User: A tyrosine on a strand of this Flavobacteriales bacterium acyl-CoA thioesterase meets a helix, a loop and a strand of an 80-residue minibinder. What happens as the binder is mutated?

Target: MNRYKYHTAVEIRFSDIDSLGHVNNAVYLTYMENARFRFFEETFGRAINWETEGLIVARAEVNYVKPVYLKDTLVVYTGITRIGRSSFDIGYTLVVKREGKEVEVANGTTVLVCYSYADQRSIPIPDHWLPKLNMFEGVLAE

Starting binder: SVREELRRIAREFAREMDRAIERGASSEELRRIYREYQRKFLEALSKALGDNYFGKTVILEFSYLPYGYSRAVRMIIRDN

Predicted complex (target, then binder):
Amino acid sequence: MNRYKYHTAVEIRFSDIDSLGHVNNAVYLTYMENARFRFFEETFGRAINWETEGLIVARAEVNYVKPVYLKDTLVVYTGITRIGRSSFDIGYTLVVKREGKEVEVANGTTVLVCYSYADQRSIPIPDHWLPKLNMFEGVLAE
Amino acid sequence: SVREELRRIAREFAREMDRAIERGASSEELRRIYREYQRKFLEALSKALGDNYFGKTVILEFSYLPYGYSRAVRMIIRDN
Repeated sequence: MNRYKYHTAVEIRFSDIDSLGHVNNAVYLTYMENARFRFFEETFGRAINWETEGLIVARAEVNYVKPVYLKDTLVVYTGITRIGRSSFDIGYTLVVKREGKEVEVANGTTVLVCYSYADQRSIPIPDHWLPKLNMFEGVLAE
Repeated sequence: SVREELRRIAREFAREMDRAIERGASSEELRRIYREYQRKFLEALSKALGDNYFGKTVILEFSYLPYGYSRAVRMIIRDN
């Protein structure tokens, strides 16, 4: 599994659990999104102008490995796997701790396109984002 | 089919965004519309995948027109 440098705990809520007793399939995408937002907060801070700048998911890929349960402690490893002109890819590894061991429950990627809502078009990655994106590209935890 | 439902949601989202932009909606209102349709999309995705999805890879690809918001979605499901 890819243990990207950045990671964060993601809350599992009772409402996430389906009638089969584990986390609903679509909620895995929500966990990835939550981790992505925390990653952006820590790497870009409050420099993003949400009035004019946004990120649009052009592609999402999820490999479902194992179920997640309400009592699990979920951690999402998040990193940059590709940097383009107007887009970049984020990689995710979803891990739970069971019996003292980390267990991979899912992995995936998202392709994010930099977008201006005001201009209704994609835009190049802002120059002030690039140092932060580059800091995390291809970087794994020890 | 459930894939047709995903495409219907994407088209409805595009129409709602177009209307909101035409009436001069704020960025906050546009983000609210985006979040509402994201939730609807995830609910439809949940139904499409059902209960037998472990050991599978799901790929969602979004088409934009003109670059900005989804007007179409393609879903691919593969065994690992």

Model: That tyrosine is the target's Y64, on the strand that pairs with the binder's first strand. All complexes here are computer models, so structures and outcomes alike are predictions, not measurements.

User: Is a candidate with R to V at position 31, L to F at 42, G to I at 50 and G to W at 68 worth pursuing?

Model: No, it is predicted to bind worse. Position 31 trades a hydrogen bond to the target's W50 backbone for packing on E51 and Y117. Position 42 leaves the target's A26 and L29, position 50 loses its bond to N25, and the tryptophan finds no steady partner.

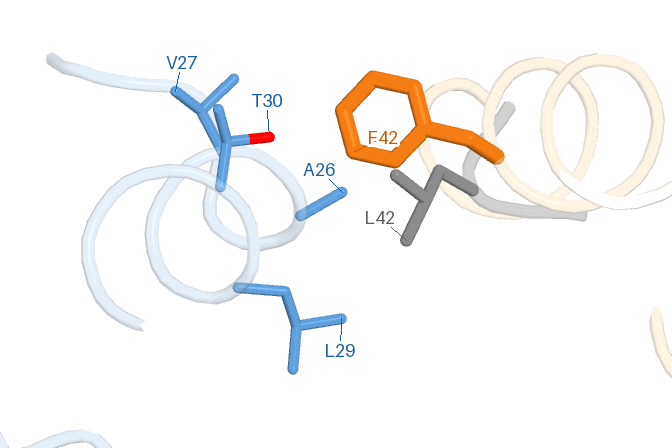
L to F at position 42 beside target A26, L29 and T30, with the old side chain gray, the new orange and target residues blue. These views use one predicted model apiece and draw its polar contacts as dashes; the description keeps to bonds found in a majority of the models.

User: Does affinity rise or fall with S to H at position 27, R to V at 31, L to V at 42 and F to N at 54?

Model: Predicted affinity falls sharply. Positions 27 and 31 lose their hydrogen bonds to the target's backbone, and the smaller valine at 42 only grazes its A26. In the loop, phenylalanine 54 covers target H22, Y64, K66 and P67, whereas asparagine reaches only V65 and K66.

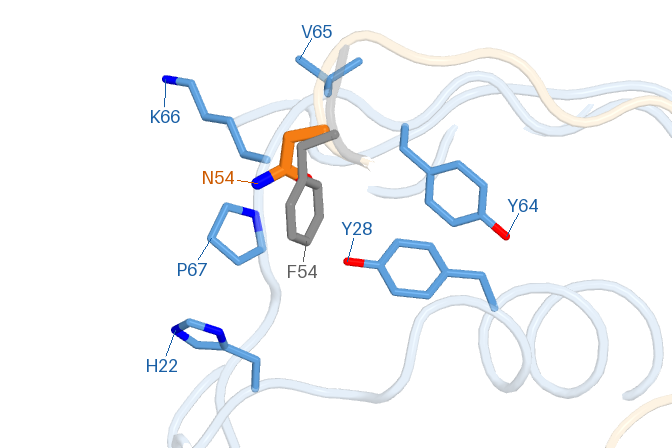
F to N at position 54, with target H22, Y64, V65, K66 and P67.

User: Would R to L at position 31, L to I at 42, L to A at 60 and E to Y at 61 mature affinity?

Model: No, they erode modelled affinity. Position 31 loses its hydrogen bond, 42 loses the target's L29, and 61 gives up a salt bridge with its R59. Alanine 60 preserves the strand pairing, which needs only backbone atoms.

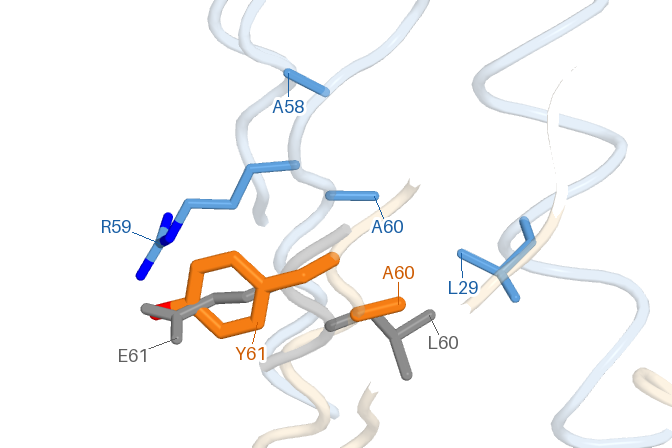
L to A at position 60 and E to Y at 61, with target L29, R59 and A60.

User: Is I to L at position 21, Y to R at 53, I to K at 59 and F to R at 62 worth pursuing?

Model: No, predicted binding is far worse, with no reliable placement on the target. Three new positive charges replace side chains that pack on the target's N25, Y64 and strand. Repulsion near its R59 is plausible, but no single mutation can be blamed.

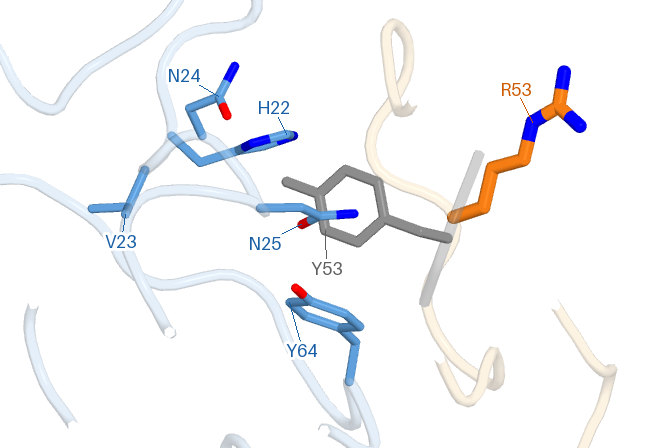
Y to R at position 53, with target H22, N25 and Y64.

User: Does Y to P at position 53 gain or lose affinity?

Model: It gains a great deal of predicted affinity and becomes the current lead. Proline gives up tyrosine's hydrogen bond to the target's N25 backbone but still packs on N25 and Y64. Its ring restricts the backbone, perhaps holding the loop in a shape suited to binding. The binder's L60 also picks up target L29.

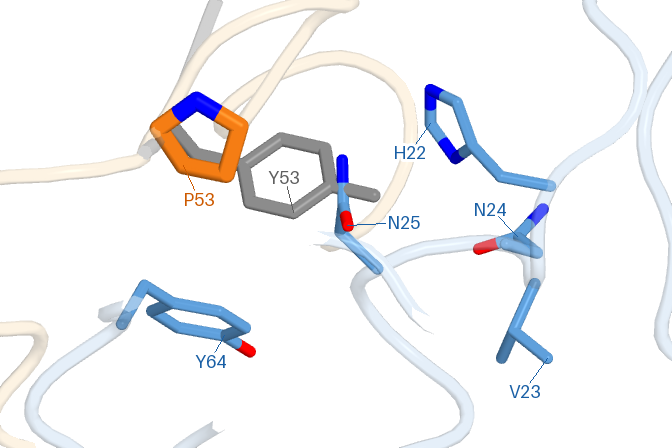
Y to P at position 53, with target H22, N25 and Y64.

User: Would Q to R at position 38 mature affinity?

Model: No, predicted affinity drops steeply. Glutamine in this helix position has no steady contact, while arginine forms a salt bridge with the target's E33. Binder L60 and F62 lose packing on target L29 and R59, but the contacts don't clearly explain so large a drop.

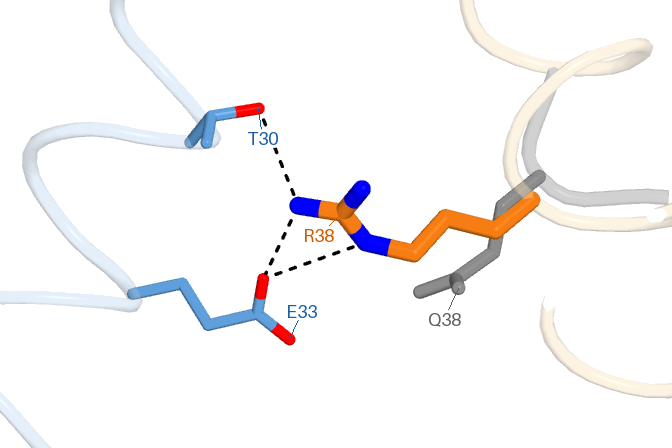
Q to R at position 38, with target T30 and E33.

User: Is V to L at position 58 worth pursuing?

Model: No, it is expected to bind worse. Leucine keeps the backbone pairing with target V62 but loses valine's packing on Y64, and binder L45 and L60 come off target L29. The longer side chain may fit poorly in these surroundings.

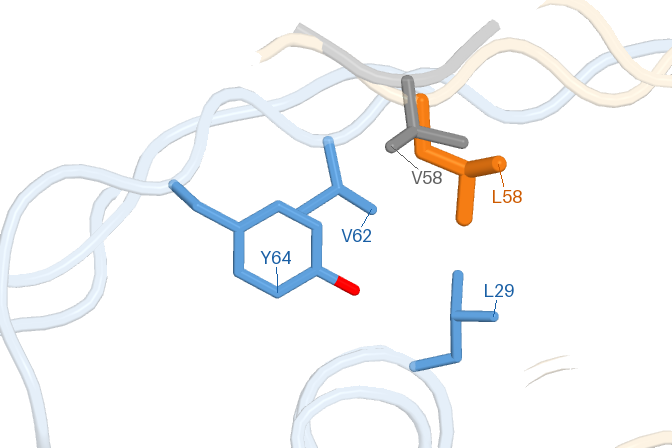
V to L at position 58, with target L29, V62 and Y64.

User: Is affinity gained or lost with D to P at position 51, V to L at 58, F to Y at 62 and Y to P at 64?

Model: Modelled affinity is gained, and the current lead takes on all four. P51 keeps the target's L20 and adds a backbone hydrogen bond to N25. Y62 extends its packing to target A60, and P64 retains target I56 and Y115. L58 now packs on target Y64, so its fit seems to depend on context. The credit belongs to the group.

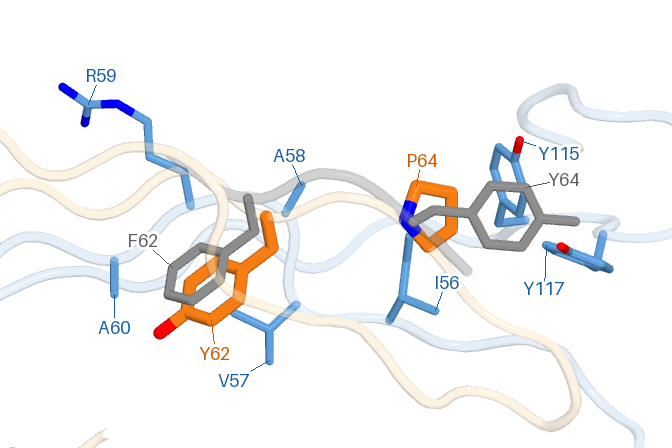
F to Y at position 62 and Y to P at 64, with target I56 through A60 and Y115.

User: Would A to S at position 10, L to I at 45, Y to F at 62 and P to E at 64 mature affinity?

Model: No, predicted affinity stays about flat, so the current lead stands. Position 10 makes no steady contact, 45 loses the target's L29, and 62 loses its A60. Glutamate 64 packs on target I56 and Y115 as proline does, suggesting that neither proline there nor the hydroxyl at 62 is essential.

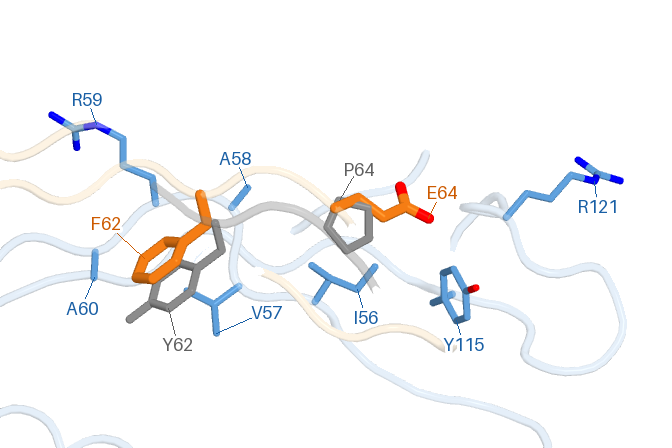
Y to F at position 62 and P to E at 64, with target I56, A60 and Y115.

User: Is L to I at position 42, T to S at 57, L to V at 60 and L to F at 65 worth pursuing?

Model: No, it binds far worse in the prediction. Serine 57 keeps the hydrogen bond to target N63 but loses packing on E61, and valine 60 falls short of target L29. Contacts at 42 and 65 hardly change, so the shortened strand side chains may be responsible.

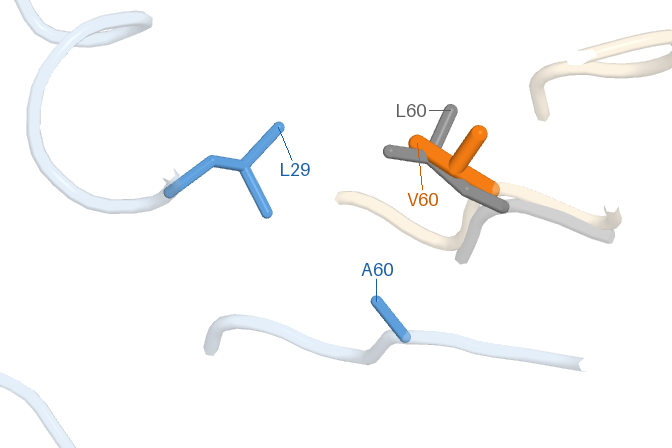
L to V at position 60, with target L29 and A60.

User: Does affinity rise or fall with P to T at position 53, G to L at 55, T to M at 57 and L to Y at 65?

Model: Predicted affinity falls heavily, and no dependable binding arrangement emerges. The loop loses its proline against target N25 and Y64, while G55, which pairs with that tyrosine's backbone, acquires a bulky side chain. Either could disturb the fit, as could the other two mutations.

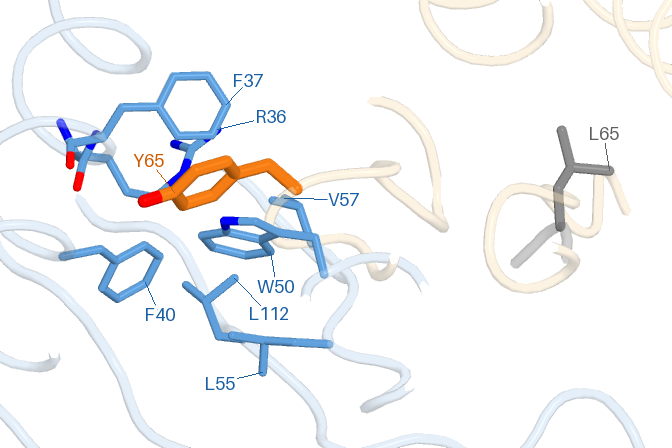
L to Y at position 65, overlaid on the current lead's pose, with target F37, F40, W50 and L55.

User: Would S to A at position 63 mature affinity?

Model: No, computed affinity is essentially level. Neither side chain on this strand position steadily touches the target, so the hydroxyl appears dispensable. The mutation is not kept.

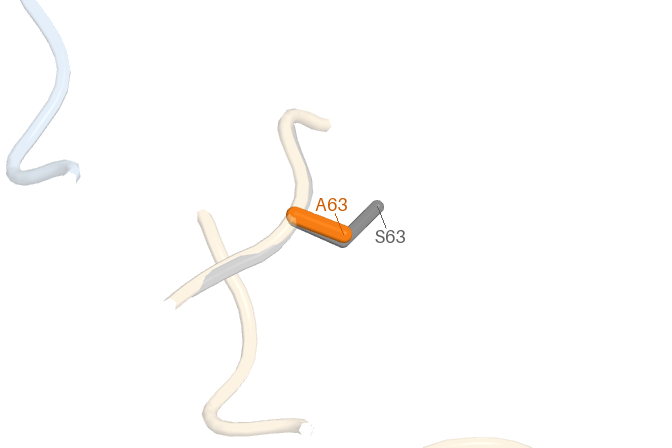
S to A at position 63, with no target residue close enough to draw.

User: Is N to D at position 52, L to I at 58, L to F at 65 and N to D at 80 worth pursuing?

Model: No, predicted binding is much worse. Isoleucine 58 retains target V62 and Y64, and the other three positions only brush the target before and after. Hydrogen bonds to its N25, E33 and E51 vanish elsewhere, but the local contacts leave the drop unexplained.

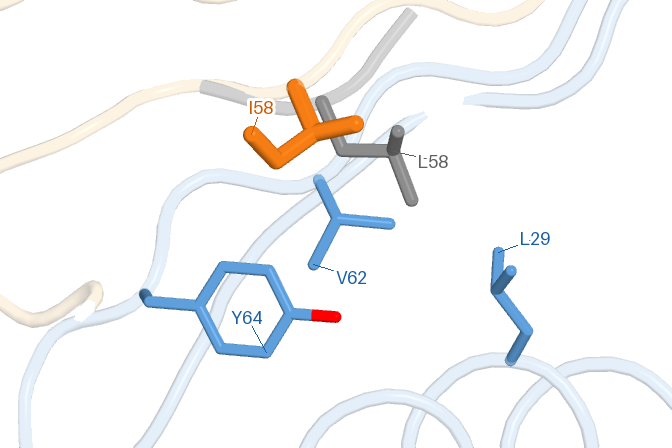
L to I at position 58, with target L29, V62 and Y64.

User: On the current lead, does Q to R at position 38 gain or lose affinity?

Model: Neither; predicted affinity is about unchanged, and glutamine stays. Here it already hydrogen-bonds to the target's E33, so arginine's salt bridge and added bond to T30 may largely replace an existing interaction. The same mutation fares very differently in different backgrounds.

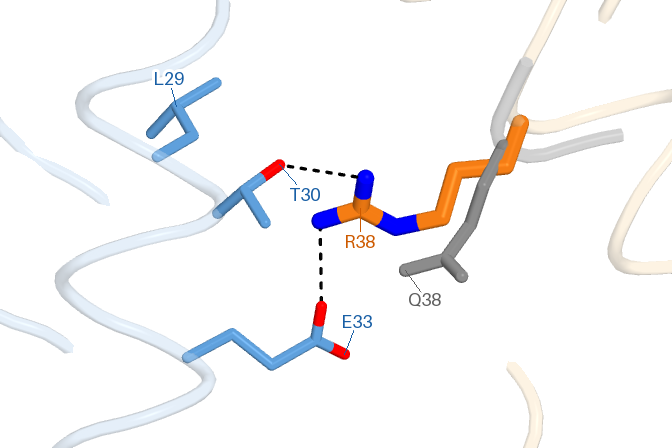
Q to R at position 38, with target L29, T30 and E33.

User: Would L to V at position 49, L to I at 60, E to L at 61 and Y to I at 67 mature affinity?

Model: No, they erode predicted affinity. Leucine 49 spans the target's N25, A26 and Y64, while valine reaches only N25, a plausible cost. Isoleucine 60 keeps target L29, leucine 61 gains packing on R59, and position 67 stays peripheral.

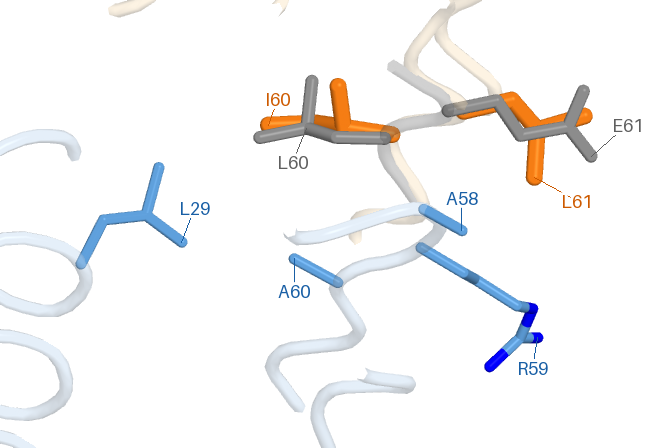
L to I at position 60 and E to L at 61, with target L29, R59 and A60.

User: Is F to Y at position 54 worth pursuing?

Model: Not for binding, which is predicted to be much the same, so phenylalanine stays. Both rings lie on target Y64 through P67. Tyrosine adds packing and a hydrogen bond to N25, perhaps offset by the cost of shedding water.

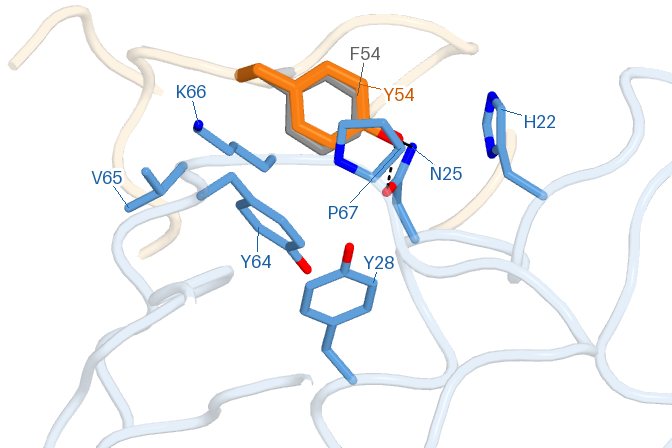
F to Y at position 54, with target N25 and Y64 through P67.

User: Is affinity gained or lost with R to F at position 31, K to G at 56, L to F at 60 and E to D at 61?

Model: Much predicted affinity is lost. Position 31 forfeits a salt bridge with target E51, although aspartate 61 gains one with R59. Phenylalanine 60 still packs on target L29, but binder L45 no longer does. Glycine 56 keeps its backbone pairing yet may loosen the strand.

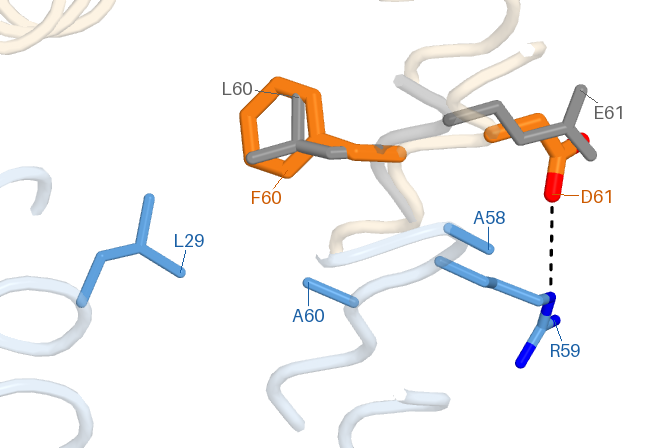
L to F at position 60 and E to D at 61, with target L29, R59 and A60.

User: Which design is best overall, and what does this target want?

Model: The best carries P51, P53, L58, Y62 and P64, and is predicted to bind far better than the start, with a confidently modelled interface.

Final binder: SVREELRRIAREFAREMDRAIERGASSEELRRIYREYQRKFLEALSKALGPNPFGKTLILEYSPLPYGYSRAVRMIIRDN

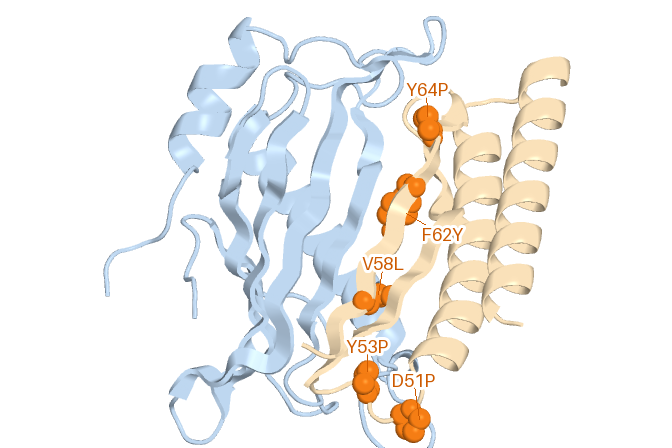
The final complex, with the target pale blue, the binder pale orange and side chains that differ from the start as orange spheres.

The predictions favor a binder strand whose positions 55, 56, 58, 60 and 62 pair with the target's backbone at Y64, V62, A60 and A58, with an aromatic ring at 62. In the preceding loop they favor proline at 53, the clearest single gain, and phenylalanine or tyrosine at 54. Leucines at 42, 45, 49 and 60 cover the target's N25, A26 and L29, while binder R31 and Q38 supply polar partners for target E51 and E33.

They disfavor shrinking the interface side chains, removing R31, adding bulk at glycines 50 and 55, and introducing several positive charges along the loop and strand, though all that evidence comes from combined mutations. An extra salt bridge or hydrogen bond alone does not ensure better predicted binding.